A nanobody against the MXAN-0049 immunity protein domain

A phenylalanine sits in a glycine-bearing loop near the start of the target chain, and a binder that settles on this face has to deal with its broad, greasy ring. The target is the MXAN-0049 immunity protein domain, and the binder is a nanobody. All structures here are computer models, and every binding effect is a prediction read from those modelled interfaces, not a measurement.

Target: MNYYFLESQYPRRGFISGGTTFTPELDMNYLAIENPLPEGTTADVELLSTVRNLNVDYFETITGTRHVSDRFKTLLEETKTNTQFIPTTVCYHDGRSVEKTYWTAHQLDRLDVFDYERSEYGRKTVIAASVQQPPRKIVKVVARICLHEERIGEHEFFMLDYINIFKPIISKDFYEVCRKHKLNLNVTEVENVSI
Starting nanobody: EVQLQASGGGLVQAGGSLRLSCAASRSISSAIYLGWYRQAPGKQRELVASITGDGTKDYPDSVKGRFAISRDNAENTVYLQMNSLKPEDTAVYYCNTKYEFLPPFWGQGTQVTVSS

Folding the sequences together gives this model.
Amino acid sequence: MNYYFLESQYPRRGFISGGTTFTPELDMNYLAIENPLPEGTTADVELLSTVRNLNVDYFETITGTRHVSDRFKTLLEETKTNTQFIPTTVCYHDGRSVEKTYWTAHQLDRLDVFDYERSEYGRKTVIAASVQQPPRKIVKVVARICLHEERIGEHEFFMLDYINIFKPIISKDFYEVCRKHKLNLNVTEVENVSI
Amino acid sequence: EVQLQASGGGLVQAGGSLRLSCAASRSISSAIYLGWYRQAPGKQRELVASITGDGTKDYPDSVKGRFAISRDNAENTVYLQMNSLKPEDTAVYYCNTKYEFLPPFWGQGTQVTVSS
């Protein structure tokens, strides 16, 4: 297959960040927000005390936010993507600012491209309705992932819809562009992931 | 889905101690992150303790030296020992876990109230 999951780099000594604070404060859990964030929203990330030199182009926080370097944002903007980039301040635990500029990548591309005929997966589970989201059927157990690549079209950076995997997908071609620009990205082939 | 059950909250006098527990329905031995957060009225949720899969622990300055996170993989339980409690520690405390590829899972909160 021609796709990777994009992964946060987890240093051997720990996780890079614990959470993200938004200004103004969000009115619901970040993971439940499927619409664009309000114009003028900013974010702050405090890195864990074990992070002394942040030099990655992509990382994730435990609250589910995803962050990209300015260089990665520039390359993403040259692709077909529906991603809102939120100005983000990233600080080390001691309050020092990091050298790179980072953005919160609020990804709005959720594609229904999981191939249910070729994939190996468990029964869909109904997620109970809440005041914030209608009921949905999702797959929570996956042994083998196959994608309808014809439905992906020109998308090179997107999320799977209806599957309980919370990682962006990038194309192998776009990944090679990123490597040629010396970006520090961690990836895993889509077919090698099970949950 | 991972279910998390937080317990151990209550009312305590300033200077006292409490121990919070968070029981998980899935093995925590493979978790890449275990954490405790708190939220006081009118404030945003903040991290108070974390432990990563490699055993590294982290605390904000406001609780460092007073709070201690620990894990018991055999019992699938995460603990938060809170000592020398202050009225400003009053909040709802939440535990969470992160597994690779899955969304983070959060427990229901447990109320901690510290009287002066």

Residues are numbered straight along each chain, not by an antibody scheme. The phenylalanine is the target's F15. In the starting model, the binder's Y33 (CDR1) and T52 (CDR2) both pack on it, while CDR3 reaches toward target residues E7, K167 and V193. Each step below tries its edits on the working design, the best version so far.

Problem: The first step makes two CDR3 edits together, F101Y and L102V. The binder's F101 packs on target residues F5, E7, K167 and V193, and its backbone hydrogen-bonds with the backbone of F166. L102 packs on I195. What happens when the ring gains a hydroxyl and its neighbor gets shorter?

Solution: Predicted binding is improved, and both edits join the working design. Y101 now hydrogen-bonds to the target's E7, adds I195 to its packing, loses F5 and keeps the backbone pairing. V102 still packs on I195. The new polar contact with E7 may help, though the two edits can't be separated.

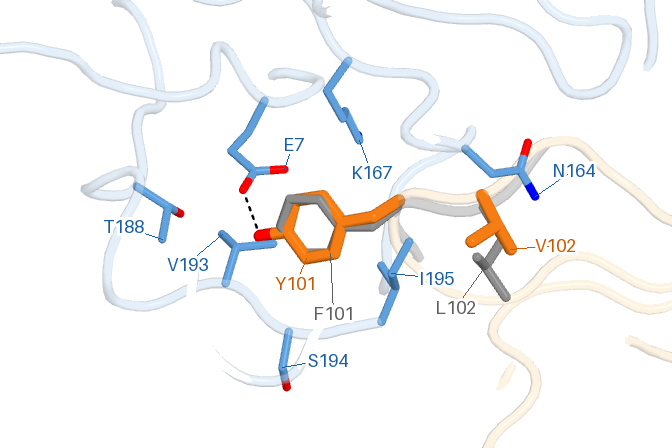
F101Y and L102V, with the old side chains in gray, the new ones in orange and target residues including E7, K167, V193 and I195 in blue. Each close-up shows one of several predicted models, with close polar atoms joined by dashes; the discussion ignores those that don't recur across predictions.

Problem: V102 packs on the target's I195. Does V102E, which puts a negative charge at this CDR3 position, change the picture?

Solution: Predicted binding is essentially unchanged, so the working design keeps V102. E102 still packs on I195. That surviving contact may be why the swap costs so little, and no new charge pairing appears to add a gain.

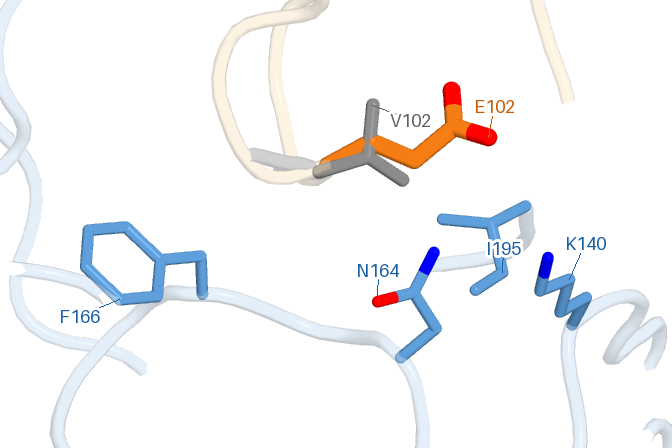
V102E, drawn with target residues K140, N164, F166 and I195.

Problem: In CDR2, the binder's T56 packs on the target's T50. What does the long, positively charged side chain of T56R do there?

Solution: Computed binding goes neither up nor down in any meaningful way, and T56 stays. R56 gives up T50 and only grazes the target's R12, while the binder's Q44 picks up a contact with T21. R12 is also positive, so it is an unpromising partner for an arginine.

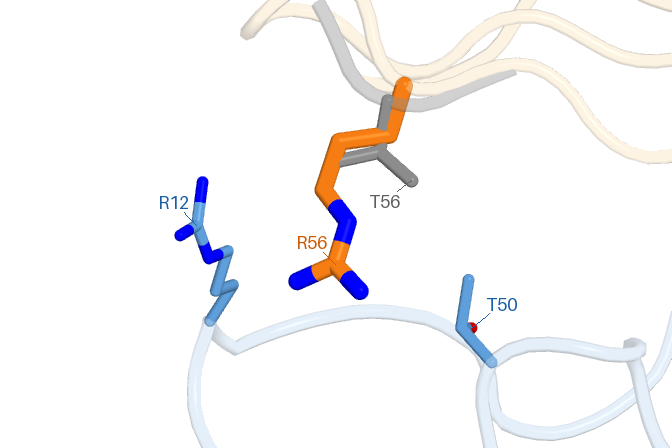
T56R, drawn with target residues R12 and T50.

Problem: The binder's I32, in CDR1, packs on the target's R13 and F15. Would the aromatic ring of I32F serve as well beside that loop?

Solution: The edit is predicted to weaken binding, and the working design keeps I32. F32 holds no lasting contact with the target, and T56 loses T50, although Q44 gains T21. The lost packing on R13 and F15 is the likeliest cause.

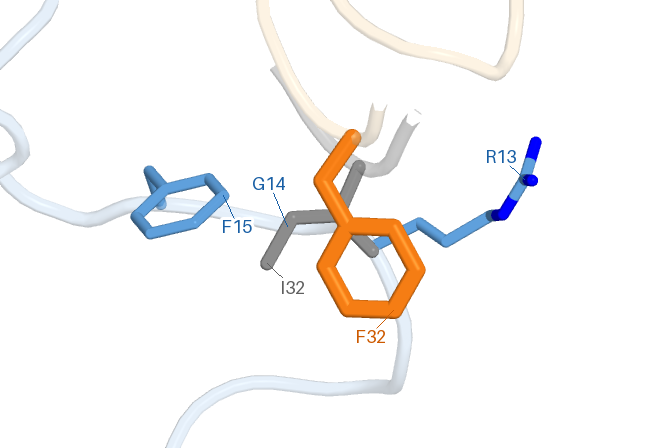
I32F, drawn with target residues R13, G14 and F15.

Problem: This step pairs T56Q in CDR2 with Y101I in CDR3. T56 packs on the target's T50. Y101 hydrogen-bonds to E7, packs on E7, K167, V193 and I195, and pairs through its backbone with F166. Can a longer polar side chain and a branched greasy one take over?

Solution: The predicted effect is strongly negative, and neither edit is kept. The model finds no placement it can trust, so there are no new contacts to read. Isoleucine has neither ring nor hydroxyl, which may matter at 101, but T56Q came along and the blame can't be assigned.

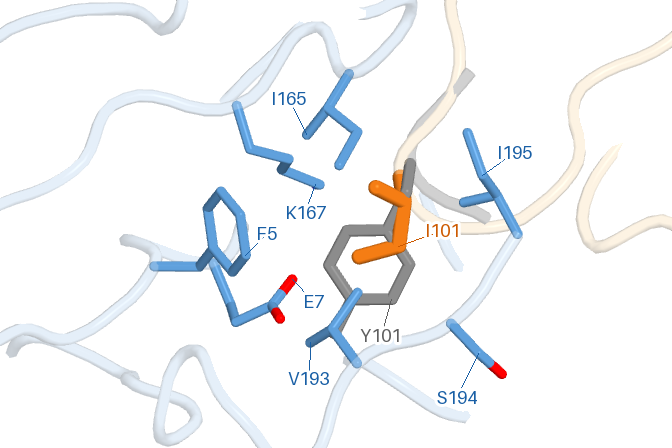
Y101I, drawn with target residues F5, E7, I165, K167, V193, S194 and I195.

Problem: Two CDR3 edits come together, Y101G and P104L. Y101 has the same contacts as before, and P104 packs on the target's L31. What if the first side chain is removed and the second becomes a flexible leucine?

Solution: Predicted binding is sharply reduced, and the working design stands. Again the binder's placement is too uncertain to list contacts. Glycine has no side chain with which to reach E7 or pack on its neighbors, a plausible part of the loss, but P104L may share in it.

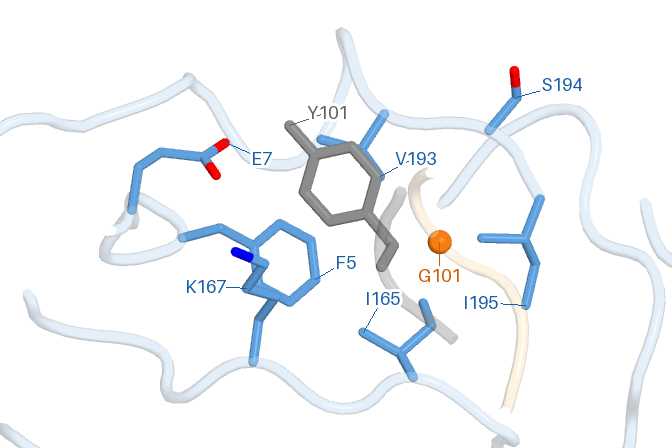
Y101G, laid onto the earlier design's pose, with target residues F5, E7, I165, K167, V193, S194 and I195.

Problem: The binder's S50, in CDR2, makes only slight contact with the target's L48. Is there room for S50R?

Solution: This edit is predicted to diminish binding by a wide margin, and S50 remains. No reliable placement emerges. A likely reason is that a large charged side chain suits this spot poorly where a small one sat.

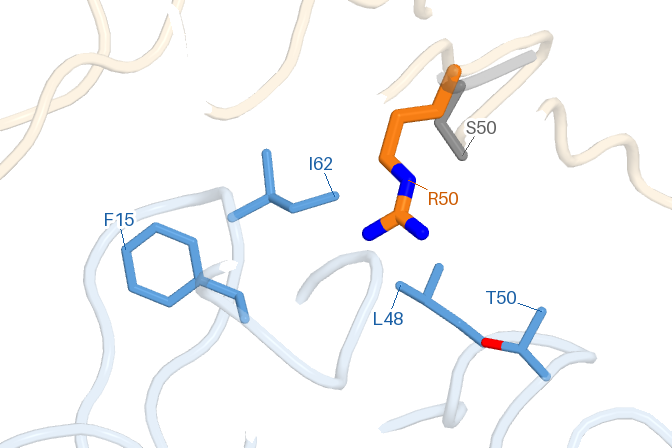
S50R, drawn with target residues F15, L48, T50 and I62.

Problem: The binder's Y33, in CDR1, packs on the target's I62 in the working design. What does Y33F do, keeping the ring but dropping its hydroxyl?

Solution: The edit is predicted to strengthen binding, and F33 enters the working design. The ring now packs on F15 as well as I62. Elsewhere Q44 gains T21 and T56 loses T50. A purely greasy ring probably suits these two greasy target residues better.

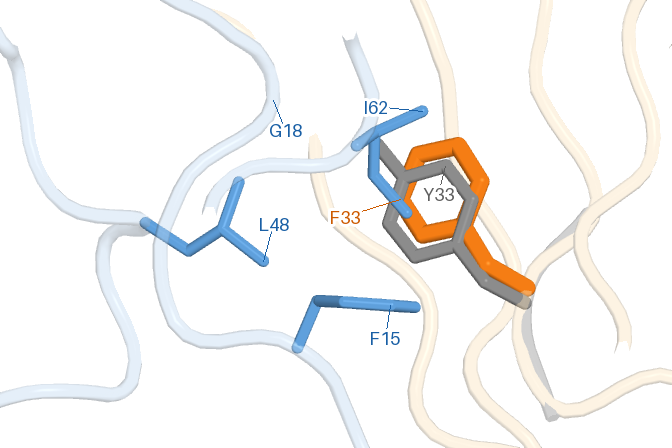
Y33F, drawn with target residues F15, G18, L48 and I62.

Problem: Two neighboring CDR2 residues grow large at once, T52W and G53Y. T52 only brushes the target's F15, and G53 has no lasting contact. Do two big aromatic side chains make better use of the space?

Solution: Computed binding goes down, so T52 and G53 stay. W52 does pack on F15, L48 and I62, while Y53 finds no steady partner. The added contacts don't explain the loss, and the two edits can't be told apart.

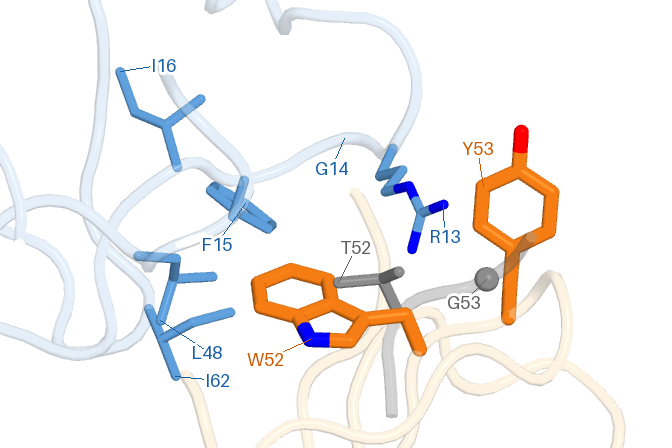
T52W and G53Y, drawn with target residues R13, G14, F15, I16, L48 and I62.

Problem: T52V in CDR2 is joined by K98T in CDR3. T52 lightly touches the target's F15, and K98 packs on I62. Can valine and a shorter polar residue replace them?

Solution: The pair is predicted to weaken binding severely, and neither edit is carried forward. The model gives no dependable placement. K98T shortens a side chain that was packing on I62, which could hurt, but the share of each edit is unknown.

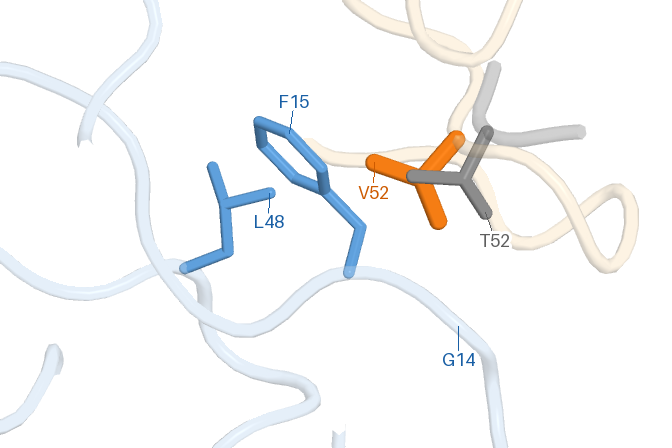
T52V, drawn with target residues G14, F15 and L48.

Problem: The binder's P104, in CDR3, packs on the target's L31. How does the larger, aromatic P104F fare?

Solution: Predicted binding falls steeply, and P104 is retained. No trustworthy placement is left to examine. Phenylalanine is bulkier and lacks proline's rigid ring, so either a poor fit or a disturbed loop could be responsible.

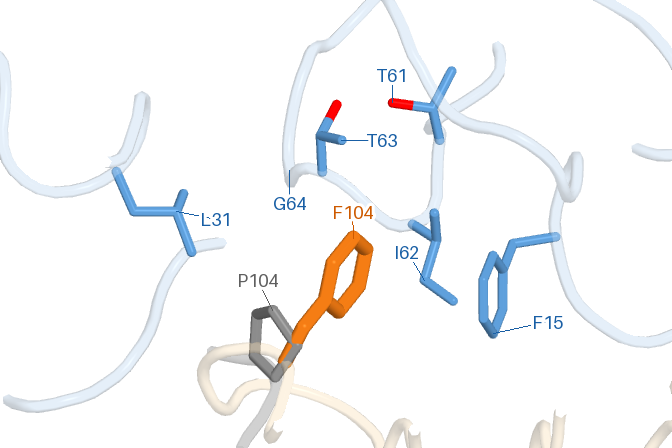
P104F, drawn with target residues F15, L31, T61, I62, T63 and G64.

Problem: Now Y59M in CDR2 is combined with P104Y in CDR3. Y59 makes slight contact with the target's H93, and P104 packs on L31. Does an aromatic ring with a hydroxyl work at 104 alongside a methionine at 59?

Solution: The predicted effect is negative, and large. The working design is unchanged, and the new model offers no clear contacts. Losing proline at 104 may again be costly, but Y59M could contribute.

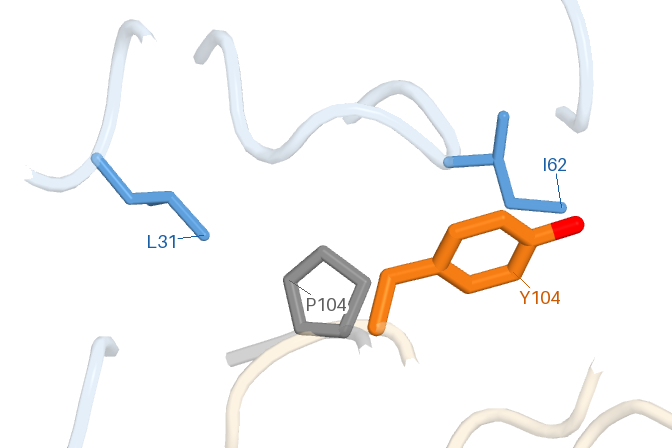
P104Y, drawn with target residues L31 and I62.

Problem: T52 still only brushes the target's F15. What does T52N, another polar side chain, do in its place?

Solution: The edit is predicted to boost binding, and N52 joins the working design. It packs on G14 and hydrogen-bonds to the backbone of F15. That new polar contact is the likely source of the gain.

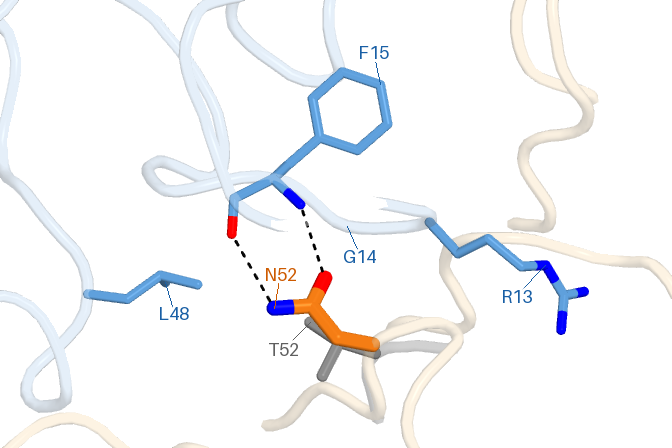
T52N, drawn with target residues R13, G14, F15 and L48.

Problem: N52 packs on the target's G14 and hydrogen-bonds to the backbone of F15. Would a greasy side chain, N52I, do better next to F15?

Solution: Predicted binding is greatly reduced, and N52 stays. I52 makes only light contact with R13, G14 and F15, and the binder's E100 now lies close to the target's E7, both negative. Isoleucine's side chain can't hydrogen-bond, which probably accounts for part of the loss.

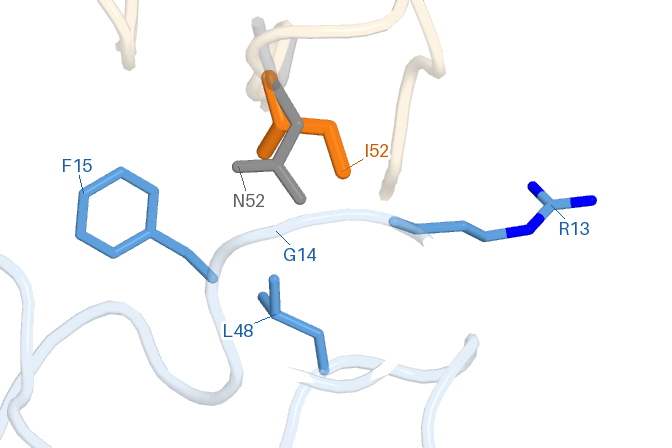
N52I, drawn with target residues R13, G14, F15 and L48.

Problem: This step joins D58M in CDR2 to P103D in CDR3. D58 packs on the target's L48 and S49 and hydrogen-bonds to both the side chain and backbone of S49. P103 packs on L31 and N164. What if the charge leaves one position and appears at the other?

Solution: The two edits are predicted to weaken binding heavily, and both are dropped. M58 packs on L48, S49 and T50 but has no hydrogen bond to S49. D103 packs on L31 and F166, and N52 loses its hydrogen bond to F15. The lost polar contacts plausibly matter, though the edits remain entangled.

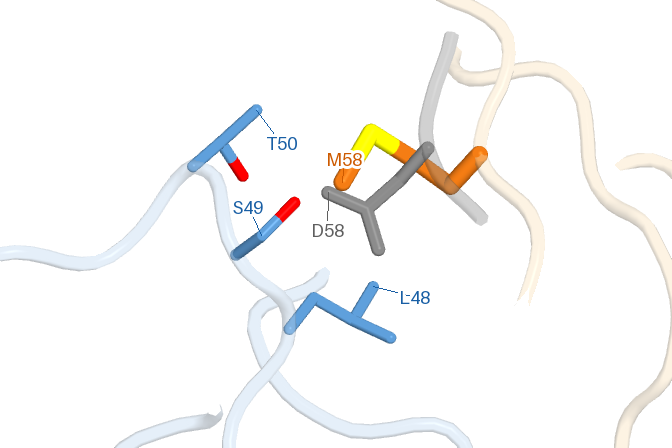
D58M, drawn with target residues L48, S49 and T50.

The best design overall is therefore the one carrying F101Y, L102V, Y33F and T52N. Its predicted binding is far better than that of the starting nanobody.

Final nanobody: EVQLQASGGGLVQAGGSLRLSCAASRSISSAIFLGWYRQAPGKQRELVASINGDGTKDYPDSVKGRFAISRDNAENTVYLQMNSLKPEDTAVYYCNTKYEYVPPFWGQGTQVTVSS

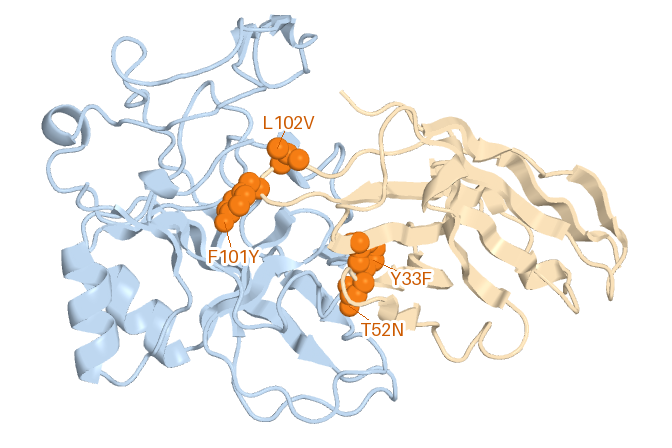
The whole final complex, with the target in pale blue, the binder in pale orange and the side chains that differ from the start as orange spheres.

What does this target want from a binder? Around its F15 loop, the predictions favor a greasy ring at binder position 33, packing on F15 and I62, and isoleucine rather than phenylalanine at 32. At 52 they favor asparagine, which can hydrogen-bond to the backbone of F15. Isoleucine there is predicted to be much worse, and valine and tryptophan also did poorly, each alongside another edit.

In CDR3, tyrosine at 101 is the favored choice, reaching E7 while packing on K167, V193 and I195. Isoleucine and glycine fared badly there, but only in combination. Position 102 is tolerant, since valine and glutamate are predicted to be about equal. Proline at 104 looks worth keeping, as every replacement coincided with a large predicted loss and phenylalanine did so alone.

In CDR2, a small residue at 50 is safer than arginine. Position 56 accepts arginine without gain. Keeping D58, with its hydrogen bonds to S49, and P103 is prudent, though they were only changed together. The salt bridge from the binder's E1 to the target's K140 was never tested, but it is a sensible contact to preserve. Above all, the predictions warn against adding bulk or grease merely to gain contact: W52 touched more of the target, yet its step still lost ground.